Designing a minibinder against RimP

The target is RimP from Metamycoplasmataceae, a cofactor in bacterial ribosome assembly, and the sequence used here may be just one domain of it.

Target sequence: MIQKLKKRINFEVNLIEFVKRDGLNFLDIELPDTNLKSIEEKTKLISNIIDEIDKTNDNYYLNVFSSGTEKEIKLKDINLFIGKYLSIKSSKQYFEKNDWEGDLLENINEHIILKINNKGRIQKLQIEKKYIVYIKTTAKLRKDK

The site centres on a target strand running from Y61 to S66, beside a helix that carries L36, I39, E40, T43, K44, S47 and D51. Loops around D54 to Y60 and T138 to K143 flank it. The binder has 63 residues, and its first strand pairs with that target strand.

Starting binder: QKFEEEFDNYRLSIFSPRKKGKKLVLVGFGDDTVTLYDLETDEFLKEIERKNYLKELDEFFNQ

Modelled complex:
């Protein structure tokens, strides 16, 4: 099955393999793509190809993903990312954690303000710039509702 | 609209059950939660706890 799928796919794929997780079967396909629209388009293509070549009635999940496209950004460039979803690691703990993700709301003097989810509670977190270890872009989840 | 407007950076998966009546679901991974969206309509479907998301995801598709 995997060999037939590889022959039909005309775009680059980092990984294709069957994996079992918690008693469930997955066909894992990792794409090098960094754009959600591209990943969606290629997933639909893969799904259609599977429909043509998979003659089994086996139960499994198709799982198409990217390893992420996290890109480290420099603190000096932080203003370019106001309104963007970031992953930030700090040497100082905030609420007993050194890693936070959220929307960058503000860049103020010696700190930034991140909109975080703290155990289900949406709040602002002030992070002191001198304690920032790294800043990375990361995927933002759509939760419109 | 979507994440692609600003950066082409994703920590996402697209799941599709292959046991007939296949459905494409966008799965977004947060720190404590996993969020499900209908890939075709972009509608929010459900938010589940990340620690046991595979069990809840399987239950979601089999209901």
């Amino acid at each position: 099955m995997i060999q037939k799928l590889k022959k039909r796919i005309n775009f680059e794929v980092n990984l294709i393999e069957f994996v079992k997780r918690d008693g469930l079967n997955f066909l894992d396909i990792e794409l090098p793509d960094t754009n959600l629209k591209s990943i969606e388009e290629k997933t639909k293509l893969i799904s259609n190809i599977i429909d043509e070549i998979d003659k089994t009635n086996d139960n499994y999940y198709l799982n198409v993903f990217s390893s992420g496209t996290e890109k480290e950004i420099k603190l000096k460039d932080i203003n370019l990312f106001i309104g963007k979803y970031l992953s930030i690691k700090s040497s100082k703990q905030y609420f007993e954690k050194n890693d936070w993700e959220g929307d960058l709301l503000e860049n103020i003097n010696e700190h930034i303000i991140l909109k975080i989810n703290n155990k289900g509670r949406i709040q602002k977190l002030q992070i002191e710039k001198k304690y920032i270890v790294y800043i990375k872009t990361t995927a933002k989840l759509r939760k419109d509702k | 609209q979507k994440f692609e407007e600003e950066f082409d950076n994703y920590r996402l998966s697209i799941f599709s059950p292959r046991k007939k009546g296949k459905k494409l679901v966008l799965v977004g991974f947060g720190d404590d939660t996993v969020t499900l969206y209908d890939l075709e309509t972009d509608e929010f479907l459900k938010e589940i706890e990340r620690k046991n998301y595979l069990k809840e995801l399987d239950e979601f598709f089999n209901q």

All structures and outcomes here are computed, with each design judged at its predicted interface, and none is measured. Each candidate is made from the best design so far, the template, and compared with it.

1. S13A is predicted to be damaging. The binder's S13, in the first strand, hydrogen bonds to the target's N63. Alanine has no hydroxyl and only grazes the target's N63, V64 and F65. The binder also moves, and its R18 trades a hydrogen bond to the target's S47 for one to Y60. The lost bond to N63 is the likeliest cost, and the starting design remains the template.

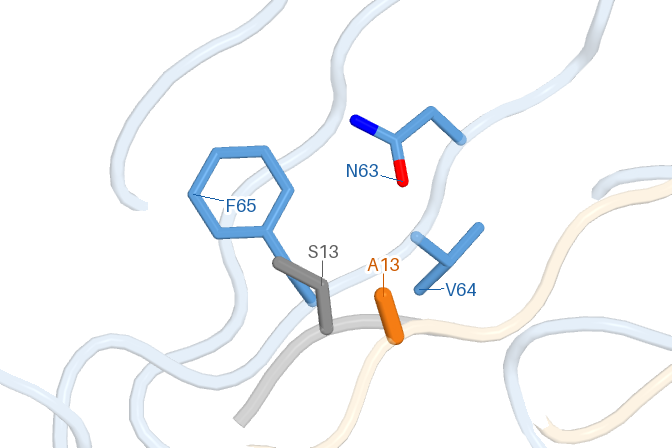
S13A beside the target's N63, V64 and F65, with the old side chain in gray, the new one in orange and target residues in blue. These views use one predicted model apiece and draw its polar contacts as dashes; some don't hold up in repeat predictions, and the text doesn't count them.

2. E6S and L12M together are predicted to be tolerated. Position 6, in the binder's first helix, has no lasting contact as either residue. In the first strand, L12 rests against the target's L36, whereas methionine only brushes L36 and F65. The binder settles differently, bringing its F7 against the target's L36, I39 and S66, which may make up for the looser fit at 12. Neither substitution is kept.

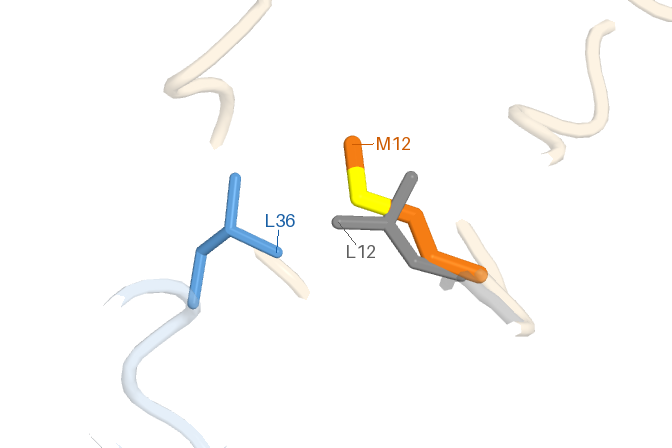
L12M near the target's L36, with the old binder superimposed on the new pose.

3. With L57G, the modelled interaction gets much weaker, and the binder can no longer be placed reliably. L57 sits in the binder's second helix and makes only glancing contact with the target's Y61, too little to explain so large a loss. Glycine favors helices poorly and leaves a gap where leucine was, so it may unsettle the helix that presents the binder's L54, D58 and F61 to the target. The template stays as it is.

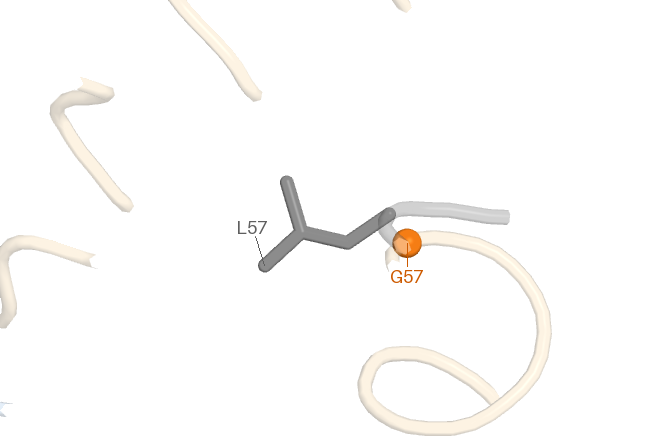
L57G, with no target residue near enough to be drawn.

4. D31Y leaves the modelled interaction essentially unchanged. The aspartate, in a binder loop, has no persistent partner on the target, and tyrosine just reaches the target's E101. A large ring seems to add little when it finds so little surface to lie against. It is not carried forward.

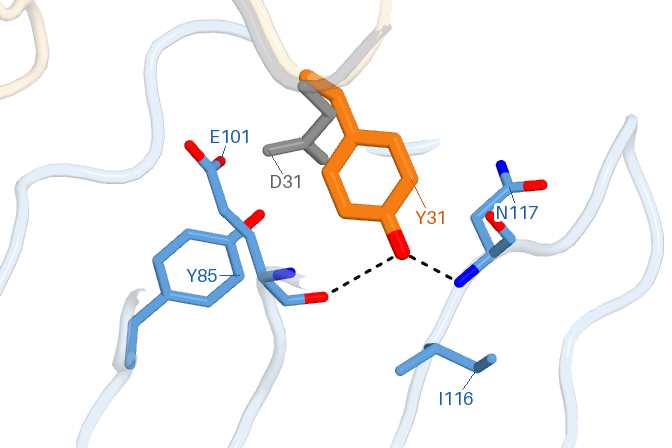
D31Y with the target's Y85, E101, I116 and N117, the old binder overlaid on the new pose.

5. F15P is predicted to be severely damaging. The binder's F15 lies against the target's F26 and N63, between binder residues 14 and 16, whose backbones hydrogen bond to the target's V64 and L62. The proline variant yields no trustworthy arrangement of the complex. Proline lacks a backbone NH and fits poorly within a strand, so it probably distorts the segment that does the pairing. The template keeps F15.

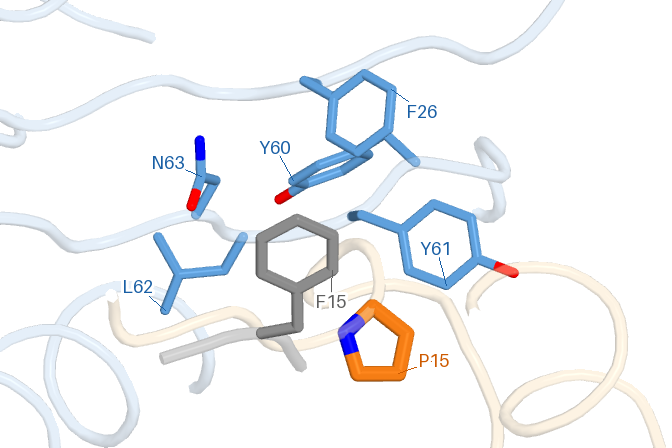
F15P superimposed on the earlier design's pose, with the target's F26, Y60, Y61, L62 and N63.

6. Combining Y10T with L26E makes the modelled interaction weaker. At binder loop position 10, light contact with the target's G68 and T69 becomes equally light contact with S66, G68, E70, T138 and A139. In the binder's second strand, E26 still meets the target's L36, as leucine does, and adds a salt bridge to R142. The binder's R11 also gains contact with the target's G68, and its L12 a backbone hydrogen bond with S66. These gains do not explain a loss. Putting a charge against the hydrophobic L36 may be costly, but the two substitutions cannot be separated, and both are dropped.

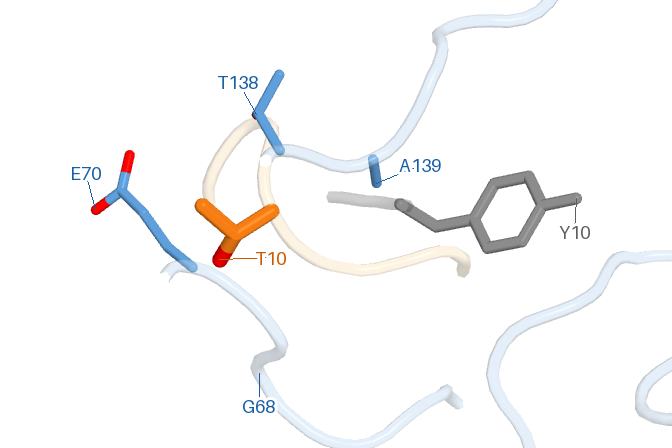
Y10T among the target's G68, E70, T138 and A139, with the old binder laid over the new pose.

7. The pair E40Q and N62Y is predicted to be damaging. Binder loop position 40 stays clear of the target either way. In the binder's second helix, N62 skims the target's Y61, while tyrosine lies against it and hydrogen bonds to N59. The binder shifts as well. The new contacts look favorable, so they do not account for the result, and neither substitution can be singled out or is kept.

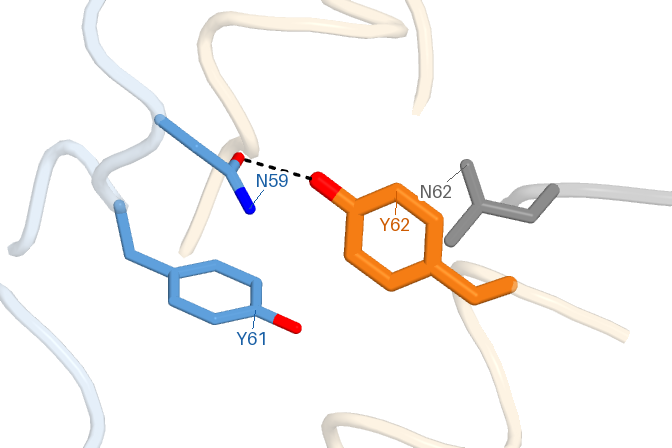
N62Y next to the target's N59 and Y61.

8. For I14M, the modelled interaction gets weaker, and the binder's placement becomes uncertain. The binder's I14 nestles against I39, E40 and T43 on the target helix while its backbone pairs with the target's V64. Isoleucine branches at the beta carbon, which suits a strand and puts its bulk near the backbone. Longer, more flexible methionine plausibly does both jobs less well. I14 stays.

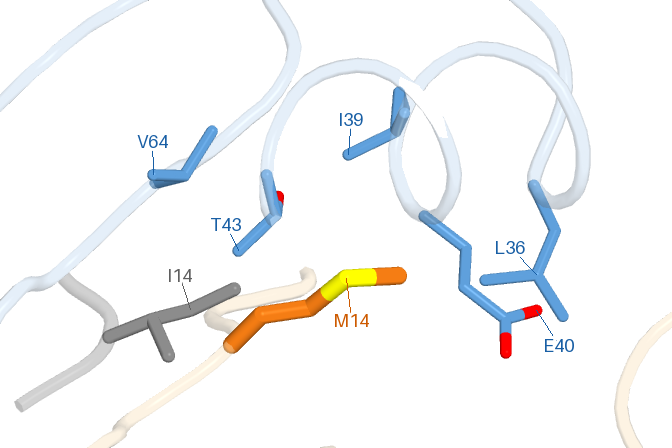
I14M facing the target's L36, I39, E40, T43 and V64.

9. E6Q is predicted to be damaging. Neither glutamate nor glutamine at this position in the binder's first helix holds a contact with the target, although the binder as a whole moves. The contacts offer no explanation. Nor is the charge clearly needed, since candidate 2 also removes it and is tolerated. The template is unchanged.

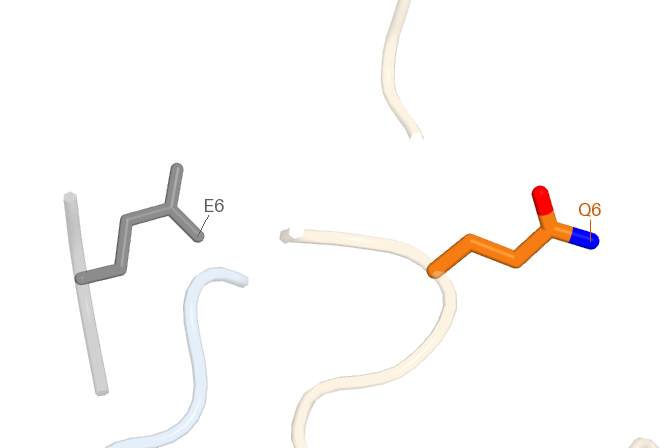
E6Q with the old binder overlaid on the new pose and no target residue close enough to draw.

10. Y10H with D42Q is predicted to be tolerated, with no real gain. Both are in binder loops. Histidine grazes the target's T69, E70 and A139, much as tyrosine grazes G68 and T69, and position 42 has no regular contact before or after. The binder adjusts its position, and its E4 comes against the target's R142. Swapping one marginal set of contacts for another appears to matter little, and the pair is set aside.

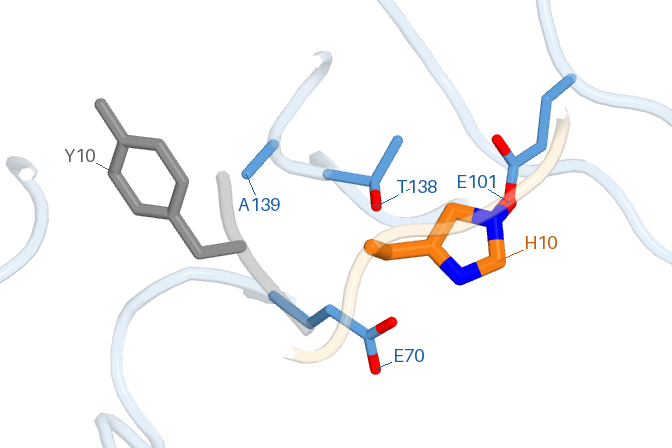
Y10H near the target's E70, E101, T138 and A139, with the old binder superimposed on the new pose.

11. I14L weakens the modelled interaction, and the prediction settles on no dependable position for the binder. Leucine matches isoleucine in size and is similarly hydrophobic, but it branches one carbon farther out. Taken with I14M, this suggests that the surface formed by the target's I39, E40 and T43, or the binder's pairing with V64, needs isoleucine's particular shape. The template retains it.

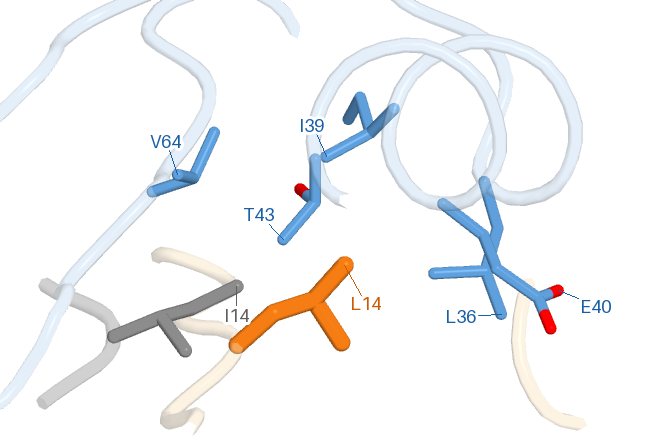
I14L facing the target's L36, I39, E40, T43 and V64.

12. L12F is predicted to be advantageous. Where the binder's leucine meets only the target's L36, phenylalanine also reaches I39 and T69. A broad, rigid ring probably covers this largely hydrophobic patch better than leucine or the flexible methionine of candidate 2. This candidate becomes the template.

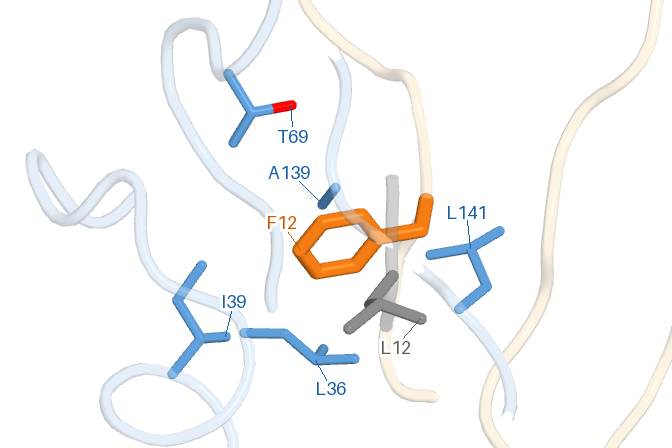
L12F with the target's L36, I39, T69, A139 and L141.

13. L24M makes no clear difference to the modelled interaction. The leucine, in a binder loop, leans on the target's K44, and methionine extends that contact to T43. Meanwhile the binder moves, and its R18 gains contact with the target's I50 but loses contact with S47, including a hydrogen bond to its backbone. The gains and losses may simply cancel. L24 is kept.

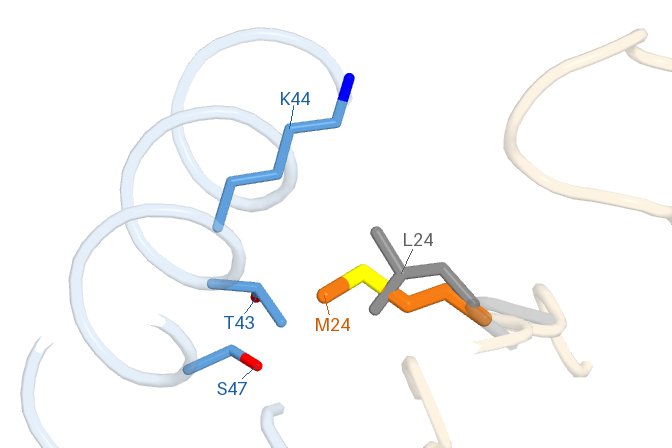
L24M beside the target's T43, K44 and S47, with the old binder laid over the new pose.

14. With F15I, the modelled interaction gets stronger. The binder's phenylalanine contacts the target's F26 and N63, whereas isoleucine contacts Y61 and N63, both on the paired strand. The gain comes even though the binder's R18 loses its contact with the target's S47 and its hydrogen bond to that backbone. Beta-branched isoleucine may steady the strand that proline presumably disrupts, and an aromatic ring is evidently not required. F15I joins L12F in the template.

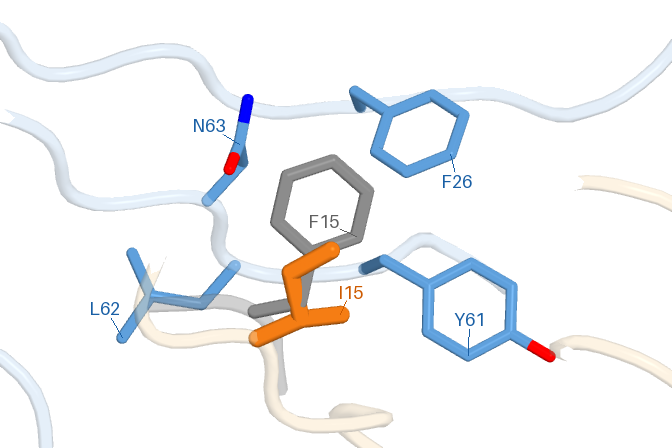
F15I with the target's F26, Y61, L62 and N63.

15. F7Y is predicted to be tolerated. In the current template, F7 in the binder's first helix touches the target's R21, while tyrosine keeps no consistent contact. The binder's E4 forms a salt bridge with R21 instead, and its R18 recovers its contacts with the target's S47. These changes seem to balance, and the template stays the same.

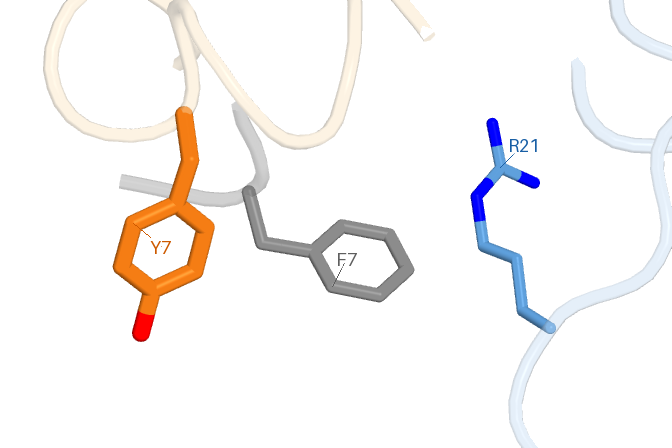
F7Y near the target's R21.

16. F7Y together with R18S is predicted to be advantageous. Tyrosine again gives up the contact with the target's R21. In the loop after the binder's first strand, R18 lies against the target's I50 and Y60 and forms a salt bridge with D51. Serine loses I50 and D51, but keeps the contact and backbone pairing with Y60 and adds a hydrogen bond to that residue's backbone. The binder shifts, and its K19 gains a salt bridge with the target's D54 and hydrogen bonds to the backbones of T56 and D58. Since F7Y alone is neutral, R18S is the likely source of the gain, perhaps because a small residue lets the loop settle where K19 can engage. Both substitutions enter the template.

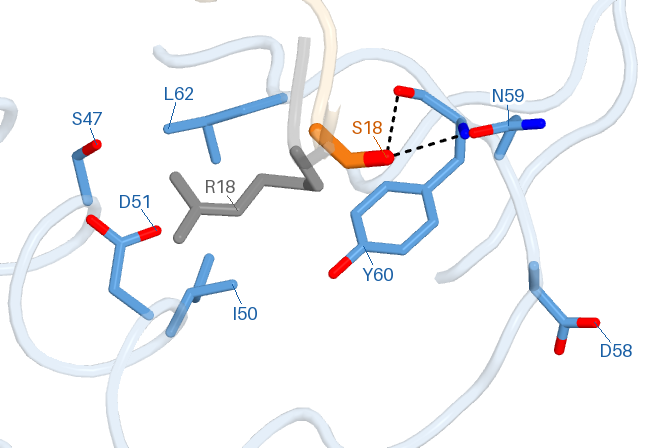
R18S among the target's S47, I50, D51, D58, N59, Y60 and L62.

17. S18W makes the modelled interaction far weaker. Tryptophan keeps the backbone pairing with the target's Y60, spreads over I50, D51, D54 and Y60, and hydrogen bonds to D54. However, serine's extra bond to the Y60 backbone disappears and the binder moves. Its K19 loses the salt bridge to the target's D54 and the bond to the D58 backbone, and its K22 loses a hydrogen bond to the target's S47. As with arginine, bulk at 18 appears to gain contacts of its own at the neighboring lysine's expense. S18 stays.

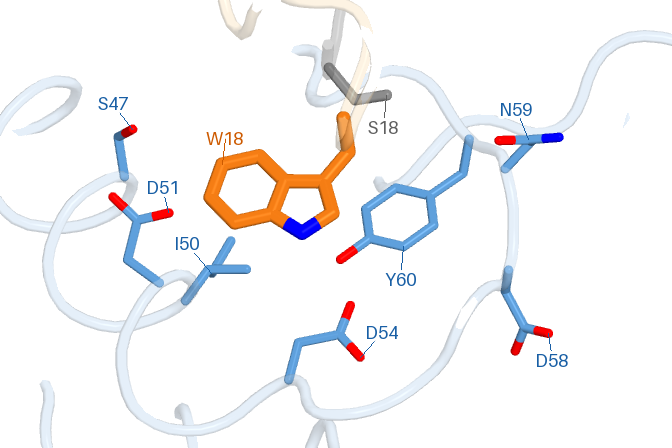
S18W among the target's S47, I50, D51, D54, D58, N59 and Y60.

The best design overall is candidate 16, carrying F7Y, L12F, F15I and R18S. Its modelled interaction is far stronger than the starting design's, and its interface is predicted with confidence.

Final binder: QKFEEEYDNYRFSIISPSKKGKKLVLVGFGDDTVTLYDLETDEFLKEIERKNYLKELDEFFNQ

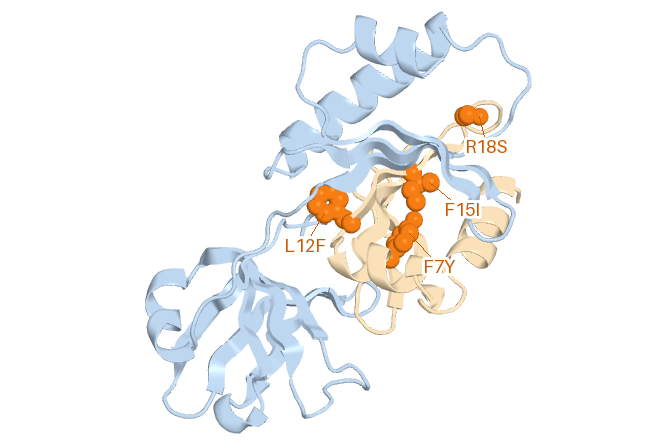
The final complex, with the target in pale blue, the binder in pale orange and side chains that differ from the start as orange spheres.

The predictions favor a binder whose first strand pairs with the target's L62 and V64. Along that strand they favor an aromatic ring at 12 against the target's L36, I39 and L141, serine at 13 to hydrogen bond with N63, isoleucine at 14 against I39, E40 and T43, and isoleucine at 15 against Y61 and N63. In the following loop, they favor a small polar residue at 18 beside the target's Y60, leaving the binder's K19 and K22 to pair with the target's D54 and D51. The binder's second helix adds L54, D58 and F61 against the target's F26, L24 and Y61, though these positions go untested.

The predictions disfavor proline at binder position 15, glycine at 57, bulk at 18, alanine at 13, and even conservative swaps of I14 to leucine or methionine. The changes tried at 7, 24 and 31 make little difference alone. Added contacts are no guarantee of a stronger modelled interaction, so judge each substitution by what happens to its neighbors as well.